Biochemist: The target is a bacterial DUF2922 domain-containing protein: MFMVIIKWKDGTSSSMNLSIQHAPANPTEEDFKDLLTMTKAVVDTALNDGSFPGRSKKDLDTIEIITTSAN

The starting nanobody, numbered sequentially along its chain, is: QVQLQESGGGLVQAGSSLRLACAATGSFFGSLDVGWYRQAPGKQRGMVAIITSDGSTKYADSVKGRFTISRDNAKNTVYLQMNSLKPEDTATYYCHAKLYWQVEGTPLPHDYWGQGTQVTVSS

Computed backbone of the complex, before any changes:
Amino acid sequence: MFMVIIKWKDGTSSSMNLSIQHAPANPTEEDFKDLLTMTKAVVDTALNDGSFPGRSKKDLDTIEIITTSAN
Amino acid sequence: QVQLQESGGGLVQAGSSLRLACAATGSFFGSLDVGWYRQAPGKQRGMVAIITSDGSTKYADSVKGRFTISRDNAKNTVYLQMNSLKPEDTATYYCHAKLYWQVEGTPLPHDYWGQGTQVTVSS
Repeated sequence: MFMVIIKWKDGTSSSMNLSIQHAPANPTEEDFKDLLTMTKAVVDTALNDGSFPGRSKKDLDTIEIITTSAN
Repeated sequence: QVQLQESGGGLVQAGSSLRLACAATGSFFGSLDVGWYRQAPGKQRGMVAIITSDGSTKYADSVKGRFTISRDNAKNTVYLQMNSLKPEDTATYYCHAKLYWQVEGTPLPHDYWGQGTQVTVSS
């Protein structure tokens, strides 16, 4: 189980839950790089669709992906 | 990024066997549904065999009993064993993988294709 953390330039954050069917228990660095690439496209679409009210791409600082379960 | 590389194609006589391999690089191999599709000139690309991430298999009627799909998760590779080859099996064979992922419960499948490998079966 993963969580996408979206950090805005004003210091606040938003989050989205992310799951992959049969995901590995210990994702590799390469797994996170691929996942981040896929997720950036989703966040871009969500910004354009107004899924984050009052936010645009100019407000975006960083996107991080974390695991939400212990190993 | 998942990248798929096919190998094992070639020119063989009818009745022969070939083993195709699809080596995956990149992420989440154990989460992929992987399959083989084929396309002959002037035809649409059609499913040959699929092996799901949990190991379930599906075959086109035209290849049942002759072809076997398998996966080796330690090698990040899916194989297609092709026995009793016929001239009708002549095609470019493509590896396909699909990753099922969800954001906020919404499914967002992602598809990957290999470059293809030629199989030619002469009579």

Structural biologist: All the structures and binding effects we discuss are computed predictions, not laboratory measurements.

Biochemist: Binder S27 hydrogen-bonds to target D31, S53 grazes target H22, and V103 rests against target M16 and V42. Is S27N+S53T+V103T expected to improve, impair or maintain binding?

Structural biologist: It likely impairs it, so the starting design remains the parent. No reliable pose emerges, but threonine may be too polar for that greasy patch beside position 103.

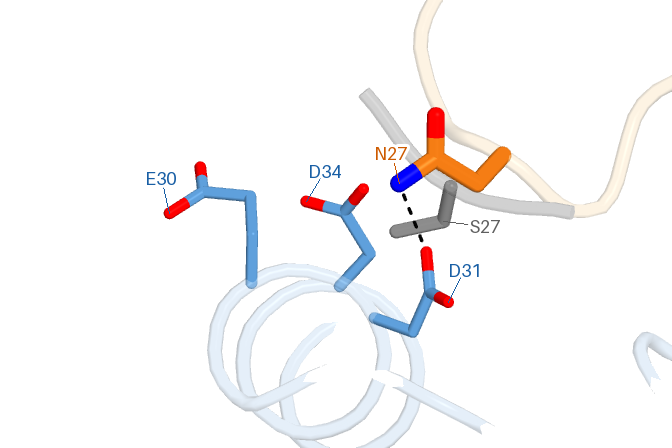
S27N near target E30, D31 and D34, with the old side chain gray, the new orange and target residues blue. Only one of the repeated predictions is pictured each time, with dashes for its possible hydrogen bonds; the text counts only contacts that most of the models share.

Biochemist: Binder Y100 pairs backbones with target Q21, while D54 and Y112 skim target H22 and M38. Is D54Q+Y100D+Y112M predicted to bind less well than the parent?

Structural biologist: Yes, less well by prediction. Its placement is uncertain, leaving the cause unexplained.

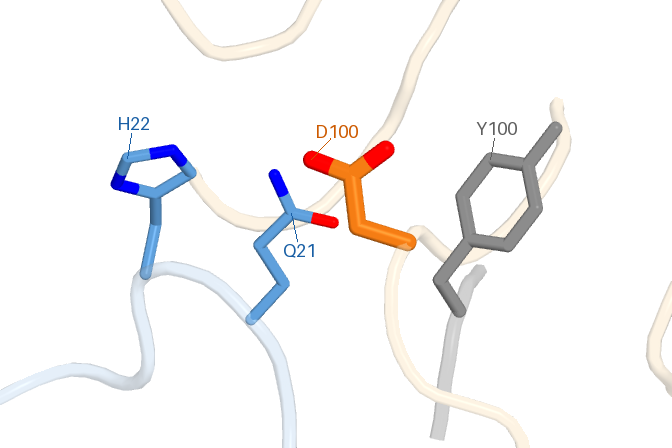
Y100D overlaid on the parent's pose, beside target Q21 and H22.

Biochemist: Binder F28 nestles against target I20, P24, D31 and L35, S27 meets target D31 and D34, and L108 brushes target V42. Is computed binding gained or reduced with S27H+F28N+L108M?

Structural biologist: Reduced, the model predicts, with no dependable pose. Asparagine probably cannot replace a phenyl ring on that largely nonpolar surface.

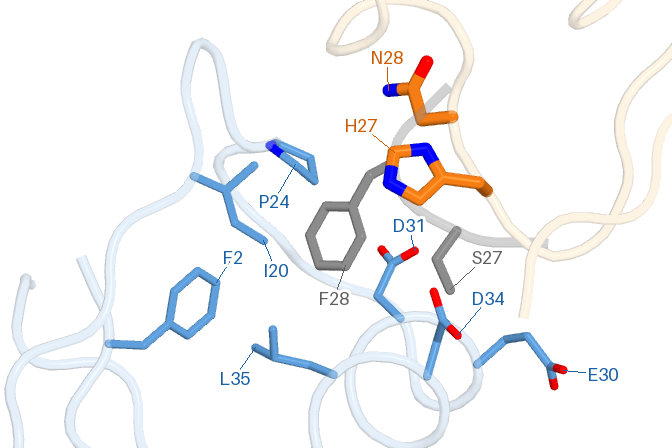
F28N+S27H overlaid on the parent's pose, near target I20, P24, D31, D34 and L35.

Biochemist: Binder L99 contacts target M38, while Y100 and Q102 pair backbones with target Q21 and S19. L99M+Y100R+Q102G: good idea or bad?

Structural biologist: Bad; predicted binding drops. The contacts are unresolved, though glycine might loosen the paired strand.

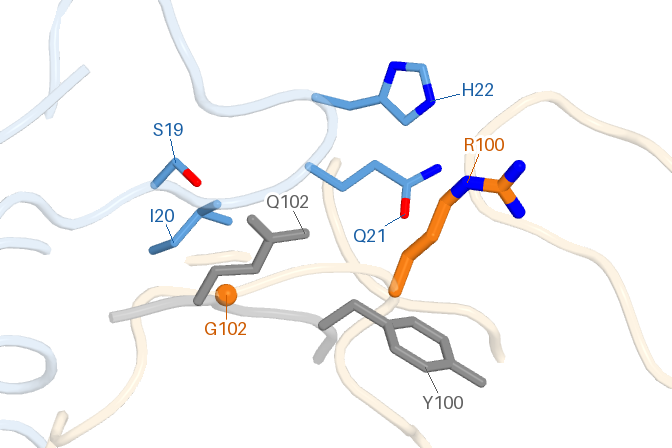
Q102G+Y100R overlaid on the parent's pose, along target S19 to H22.

Biochemist: Binder W101 covers target L18, I20, M38 and V42, next to Q102's backbone bond. What is your estimate for W101I+Q102T?

Structural biologist: Predicted binding roughly holds, and the parent stays. Binder I101 keeps only target L18, but T102 preserves the backbone bond and neighbors add contacts, perhaps compensating for the missing ring.

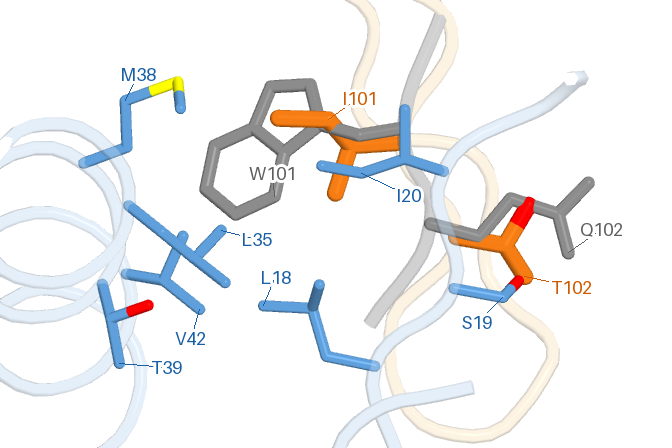
W101I+Q102T near target L18, S19, I20, M38 and V42.

Biochemist: Is Y100D+Q102N, replacing the backbone partners of target Q21 and S19, expected to weaken binding?

Structural biologist: Yes, that is the prediction, and no pose is convincing. Both new residues tend to disfavor extended strands, which could undermine pairing.

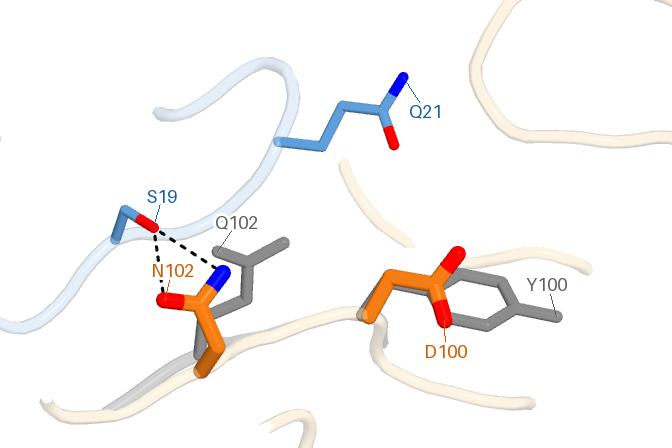
Q102N+Y100D beside target S19 and Q21.

Biochemist: Binder G26 and G30 lightly touch target E30 and H22, and L99 leans on target M38. Does G26R+G30W+L99F gain or lose modelled binding?

Structural biologist: It is expected to lose. The geometry is unclear, but three bulkier side chains may crowd the interface.

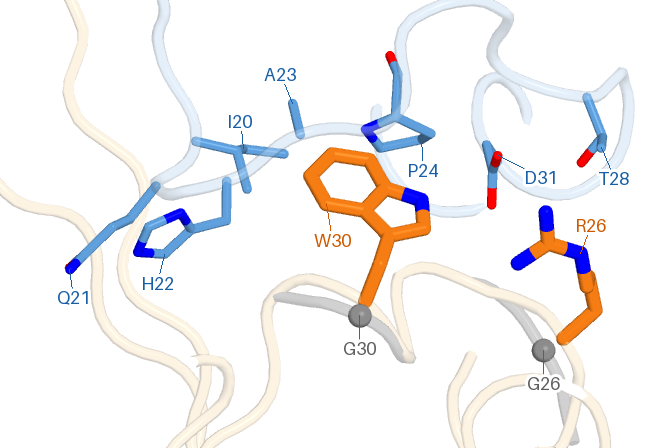
G30W+G26R overlaid on the parent's pose, near target I20 to P24, T28 and D31.

Biochemist: Binder Q102 pairs with target S19, V103 contacts target M16 and V42, and L108 just reaches that valine. Is Q102T+V103I+L108Y a good idea?

Structural biologist: Yes, predicted affinity rises, making this the parent. Binder Y108 lies against target V42, A46, D49 and S51, hydrogen-bonding to D49 and the A46 backbone. Binder I103 meets target M16 and F52, and T102 now pairs with target N17. Tyrosine's combination of ring and hydroxyl may help, although no substitution is isolated.

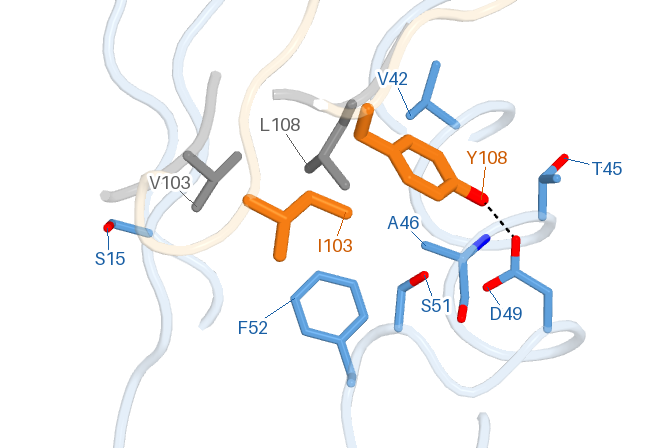
V103I+L108Y, with the earlier binder overlaid on the new pose, near target V42, A46, D49, S51 and F52.

Biochemist: Binder F28 now touches target F2, I20, P24, L35 and M38, and E104, next to I103, pairs with target S15. How would you rate F28L+I103L+E104Y?

Structural biologist: It is predicted to impair binding severely. Without a trustworthy pose, I can only suggest that leucine underfills the phenylalanine's site.

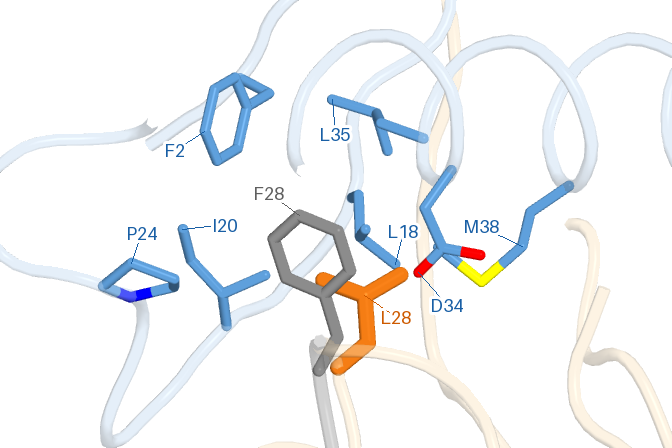
F28L overlaid on the parent's pose, among target F2, I20, P24, L35 and M38.

Biochemist: Is F28L+S53N+Y108N expected to bind less well? It changes that same phenylalanine, a serine skimming target Q21 and H22, and the tyrosine bonded to target D49.

Structural biologist: Yes, far less well in the model, which cannot place it reliably. Removing two rings plausibly costs packing at two separate patches.

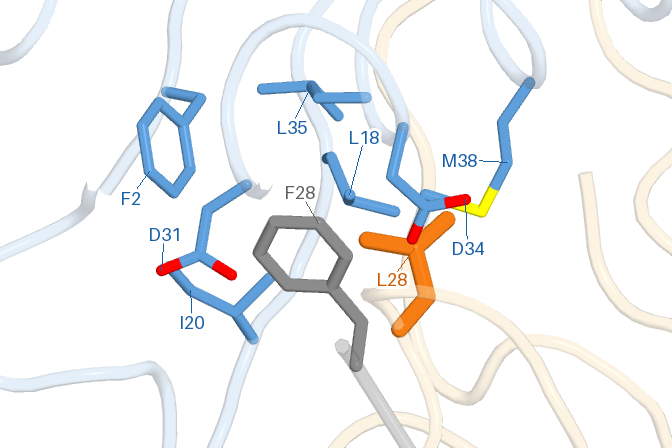
F28L overlaid on the parent's pose, near target F2, L18, I20, L35 and M38.

Biochemist: Binder G30 grazes target H22, and W101 now spans target M16, L18, M38, T39 and V42. Is computed binding gained or reduced with G30S+W101I?

Structural biologist: Gained, by prediction, and this becomes the parent. Binder S30 hydrogen-bonds to target H22's backbone, I101 fits against target I20 and M38, and binder S27 and S53 gain bonds to target D34 and H22. Binder T102 returns to target S19, while Y108 keeps only target V42. Since W101I was roughly neutral alongside Q102T, serine or the changed surroundings may make the difference.

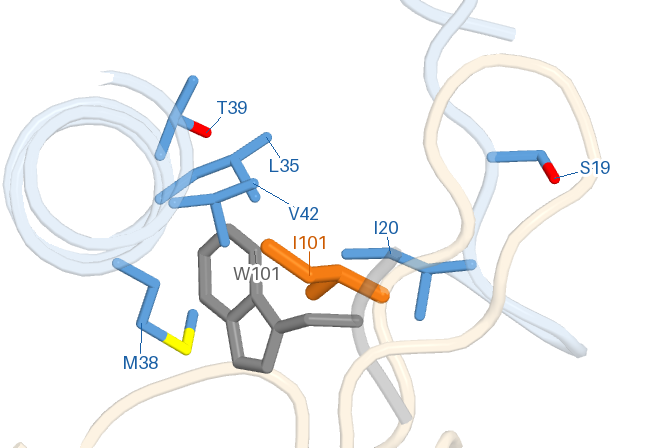
W101I, with the earlier binder overlaid on the new pose, near target I20, L35, M38 and V42.

Biochemist: Binder F28 sits against target I20, P24, D31 and L35, and Y112 brushes target M38. F28P+Y112H: good or bad?

Structural biologist: Bad; computed binding plunges, with no clear docking arrangement. Proline lacks both the aromatic ring and a backbone NH, and may distort the loop.

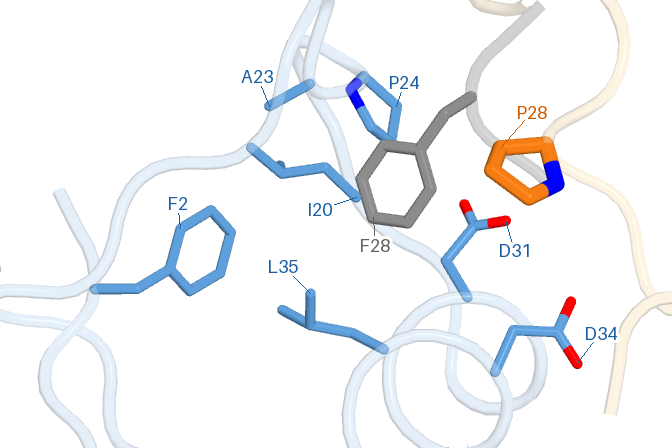
F28P among target I20, P24, D31 and L35.

Biochemist: Besides that F28 site, binder S31 bonds to the backbone of target Q21 and H22, and T102 pairs with target S19. Your estimate for F28V+S31G+T102Y?

Structural biologist: Likely a large impairment. Binder Y102 stays paired, but V28 leaves the pocket, which binder F29 partly takes over. Binder G31 and S30 lose their bonds to the target loop, suggesting that CDR1 rearranges unfavorably.

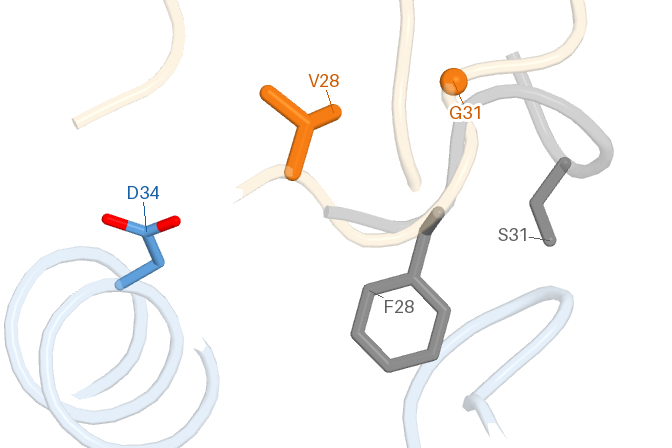
F28V+S31G, with the earlier binder overlaid on the new pose, near target D34.

Biochemist: Binder I103 contacts target M16, L18 and V42, sharing that valine with binder Y108. Is I103L+Y108L predicted to bind less well?

Structural biologist: Yes, much less well, as modelled. Binder L108 retains target V42, but L103 loses it, I101 loses target M38, and S30 loses its hydrogen bond. Other contacts form, yet side-chain shape seems to matter beyond greasiness.

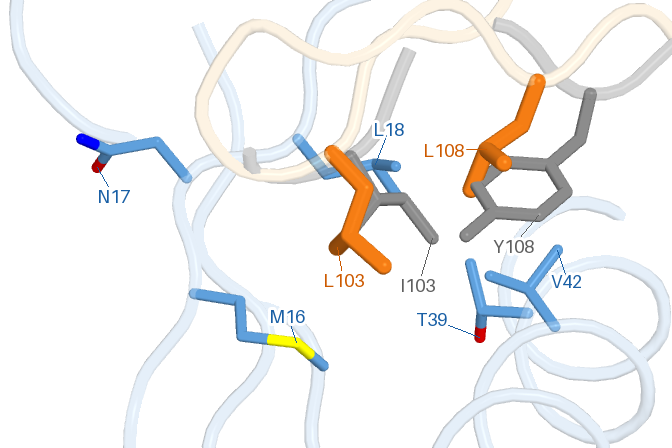
I103L+Y108L near target M16, L18, T39 and V42.

Biochemist: Binder S31 holds target Q21 and H22, and I101 meets target I20 and M38. Is S31Q+I101F a gain or a loss?

Structural biologist: A large predicted loss. The pose shifts: binder F101 moves onto target M16, L18 and V42, Q31 still bonds to target H22, and S27 lets go of target D31 and D34. The added bulk may push the binder off its seat.

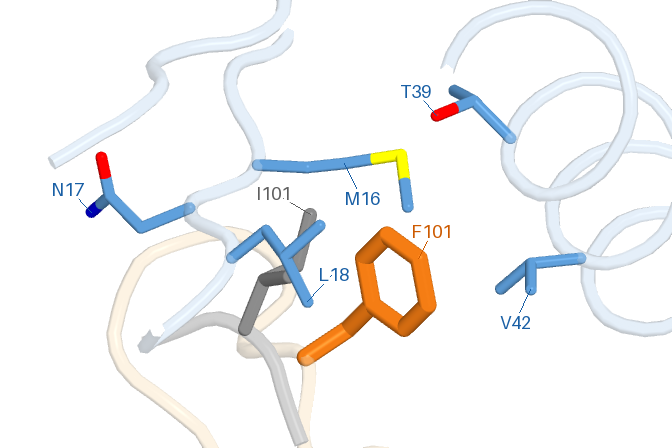
I101F, with the parent overlaid on the new pose, near target M16, L18 and V42.

Biochemist: Binder F28 occupies the pocket by target I20, while T102 and E104 pair with target S19 and N17. Is F28Y+T102S+E104L a good move?

Structural biologist: No, expected binding falls. Binder Y28 packs broadly and bonds to target D31's backbone, and S102 stays paired. Binder L104 touches target M16 and F52 but drops the bonds to target N17, which may outweigh the added packing.

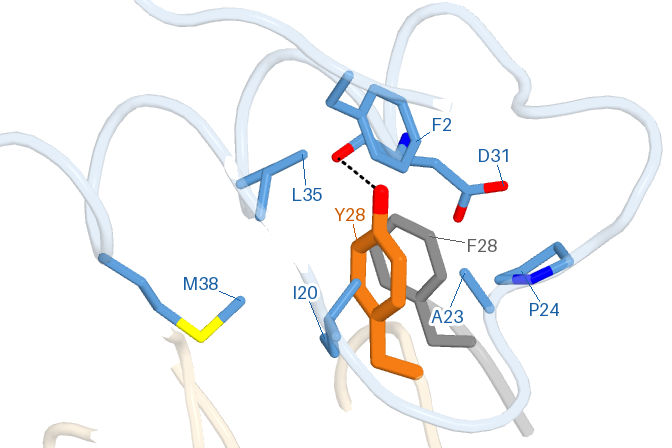
F28Y among target I20, A23, P24, D31, L35 and M38.

Biochemist: Binder D54 skims target H22, K58 has no lasting contact, and Y100 now only brushes target S19 and I20. Is D54G+K58N+Y100T expected to improve, impair or maintain binding?

Structural biologist: It likely improves it, and all three are kept. The new residues make no closer contacts, though binder S31 gains a bond to target A23's backbone. Threonine may favor the strand, but the contacts leave the gain largely unexplained.

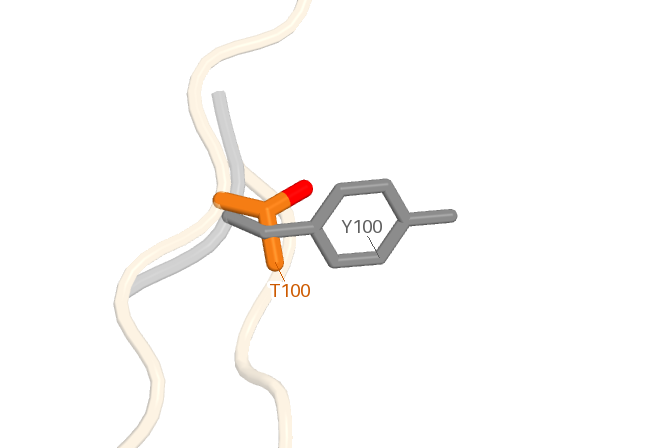
Y100T, with no target residue close enough to draw.

Biochemist: Which design is best overall?

Structural biologist: That last mutant, G30S+D54G+K58N+Y100T+W101I+Q102T+V103I+L108Y, has a confidently modelled interface and far better predicted binding than the start: QVQLQESGGGLVQAGSSLRLACAATGSFFSSLDVGWYRQAPGKQRGMVAIITSGGSTNYADSVKGRFTISRDNAKNTVYLQMNSLKPEDTATYYCHAKLTITIEGTPYPHDYWGQGTQVTVSS

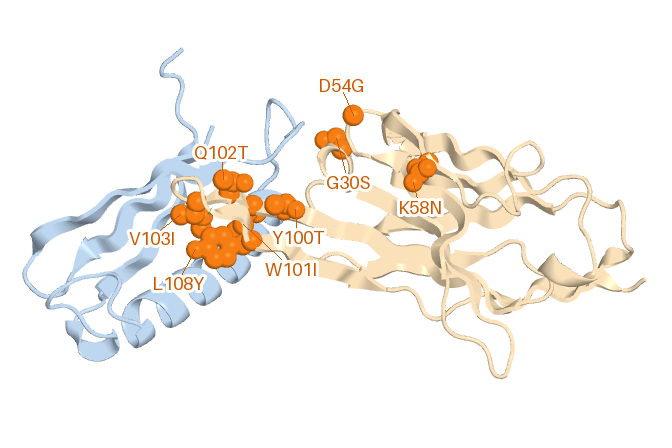
The final complex, with the target pale blue, the binder pale orange and substituted side chains as orange spheres.

Biochemist: What does this target want from a binder?

Structural biologist: In CDR1, the predictions favor phenylalanine at 28 against target F2, I20, P24 and L35, flanked by small hydrogen-bonding residues: S27 for target D34, and S30 and S31 for the target backbone from Q21 to A23.

In CDR3, they favor T102 and E104 pairing backbones with target S19 and N17. Isoleucines at 101 and 103, with tyrosine at 108, cover the hydrophobic surface formed by target M16, L18, I20, M38 and V42.

They argue against replacing binder F28 or S31, putting a charge at 100, or using leucine at 103. Those warnings all come from combined substitutions, so individual blame remains an inference.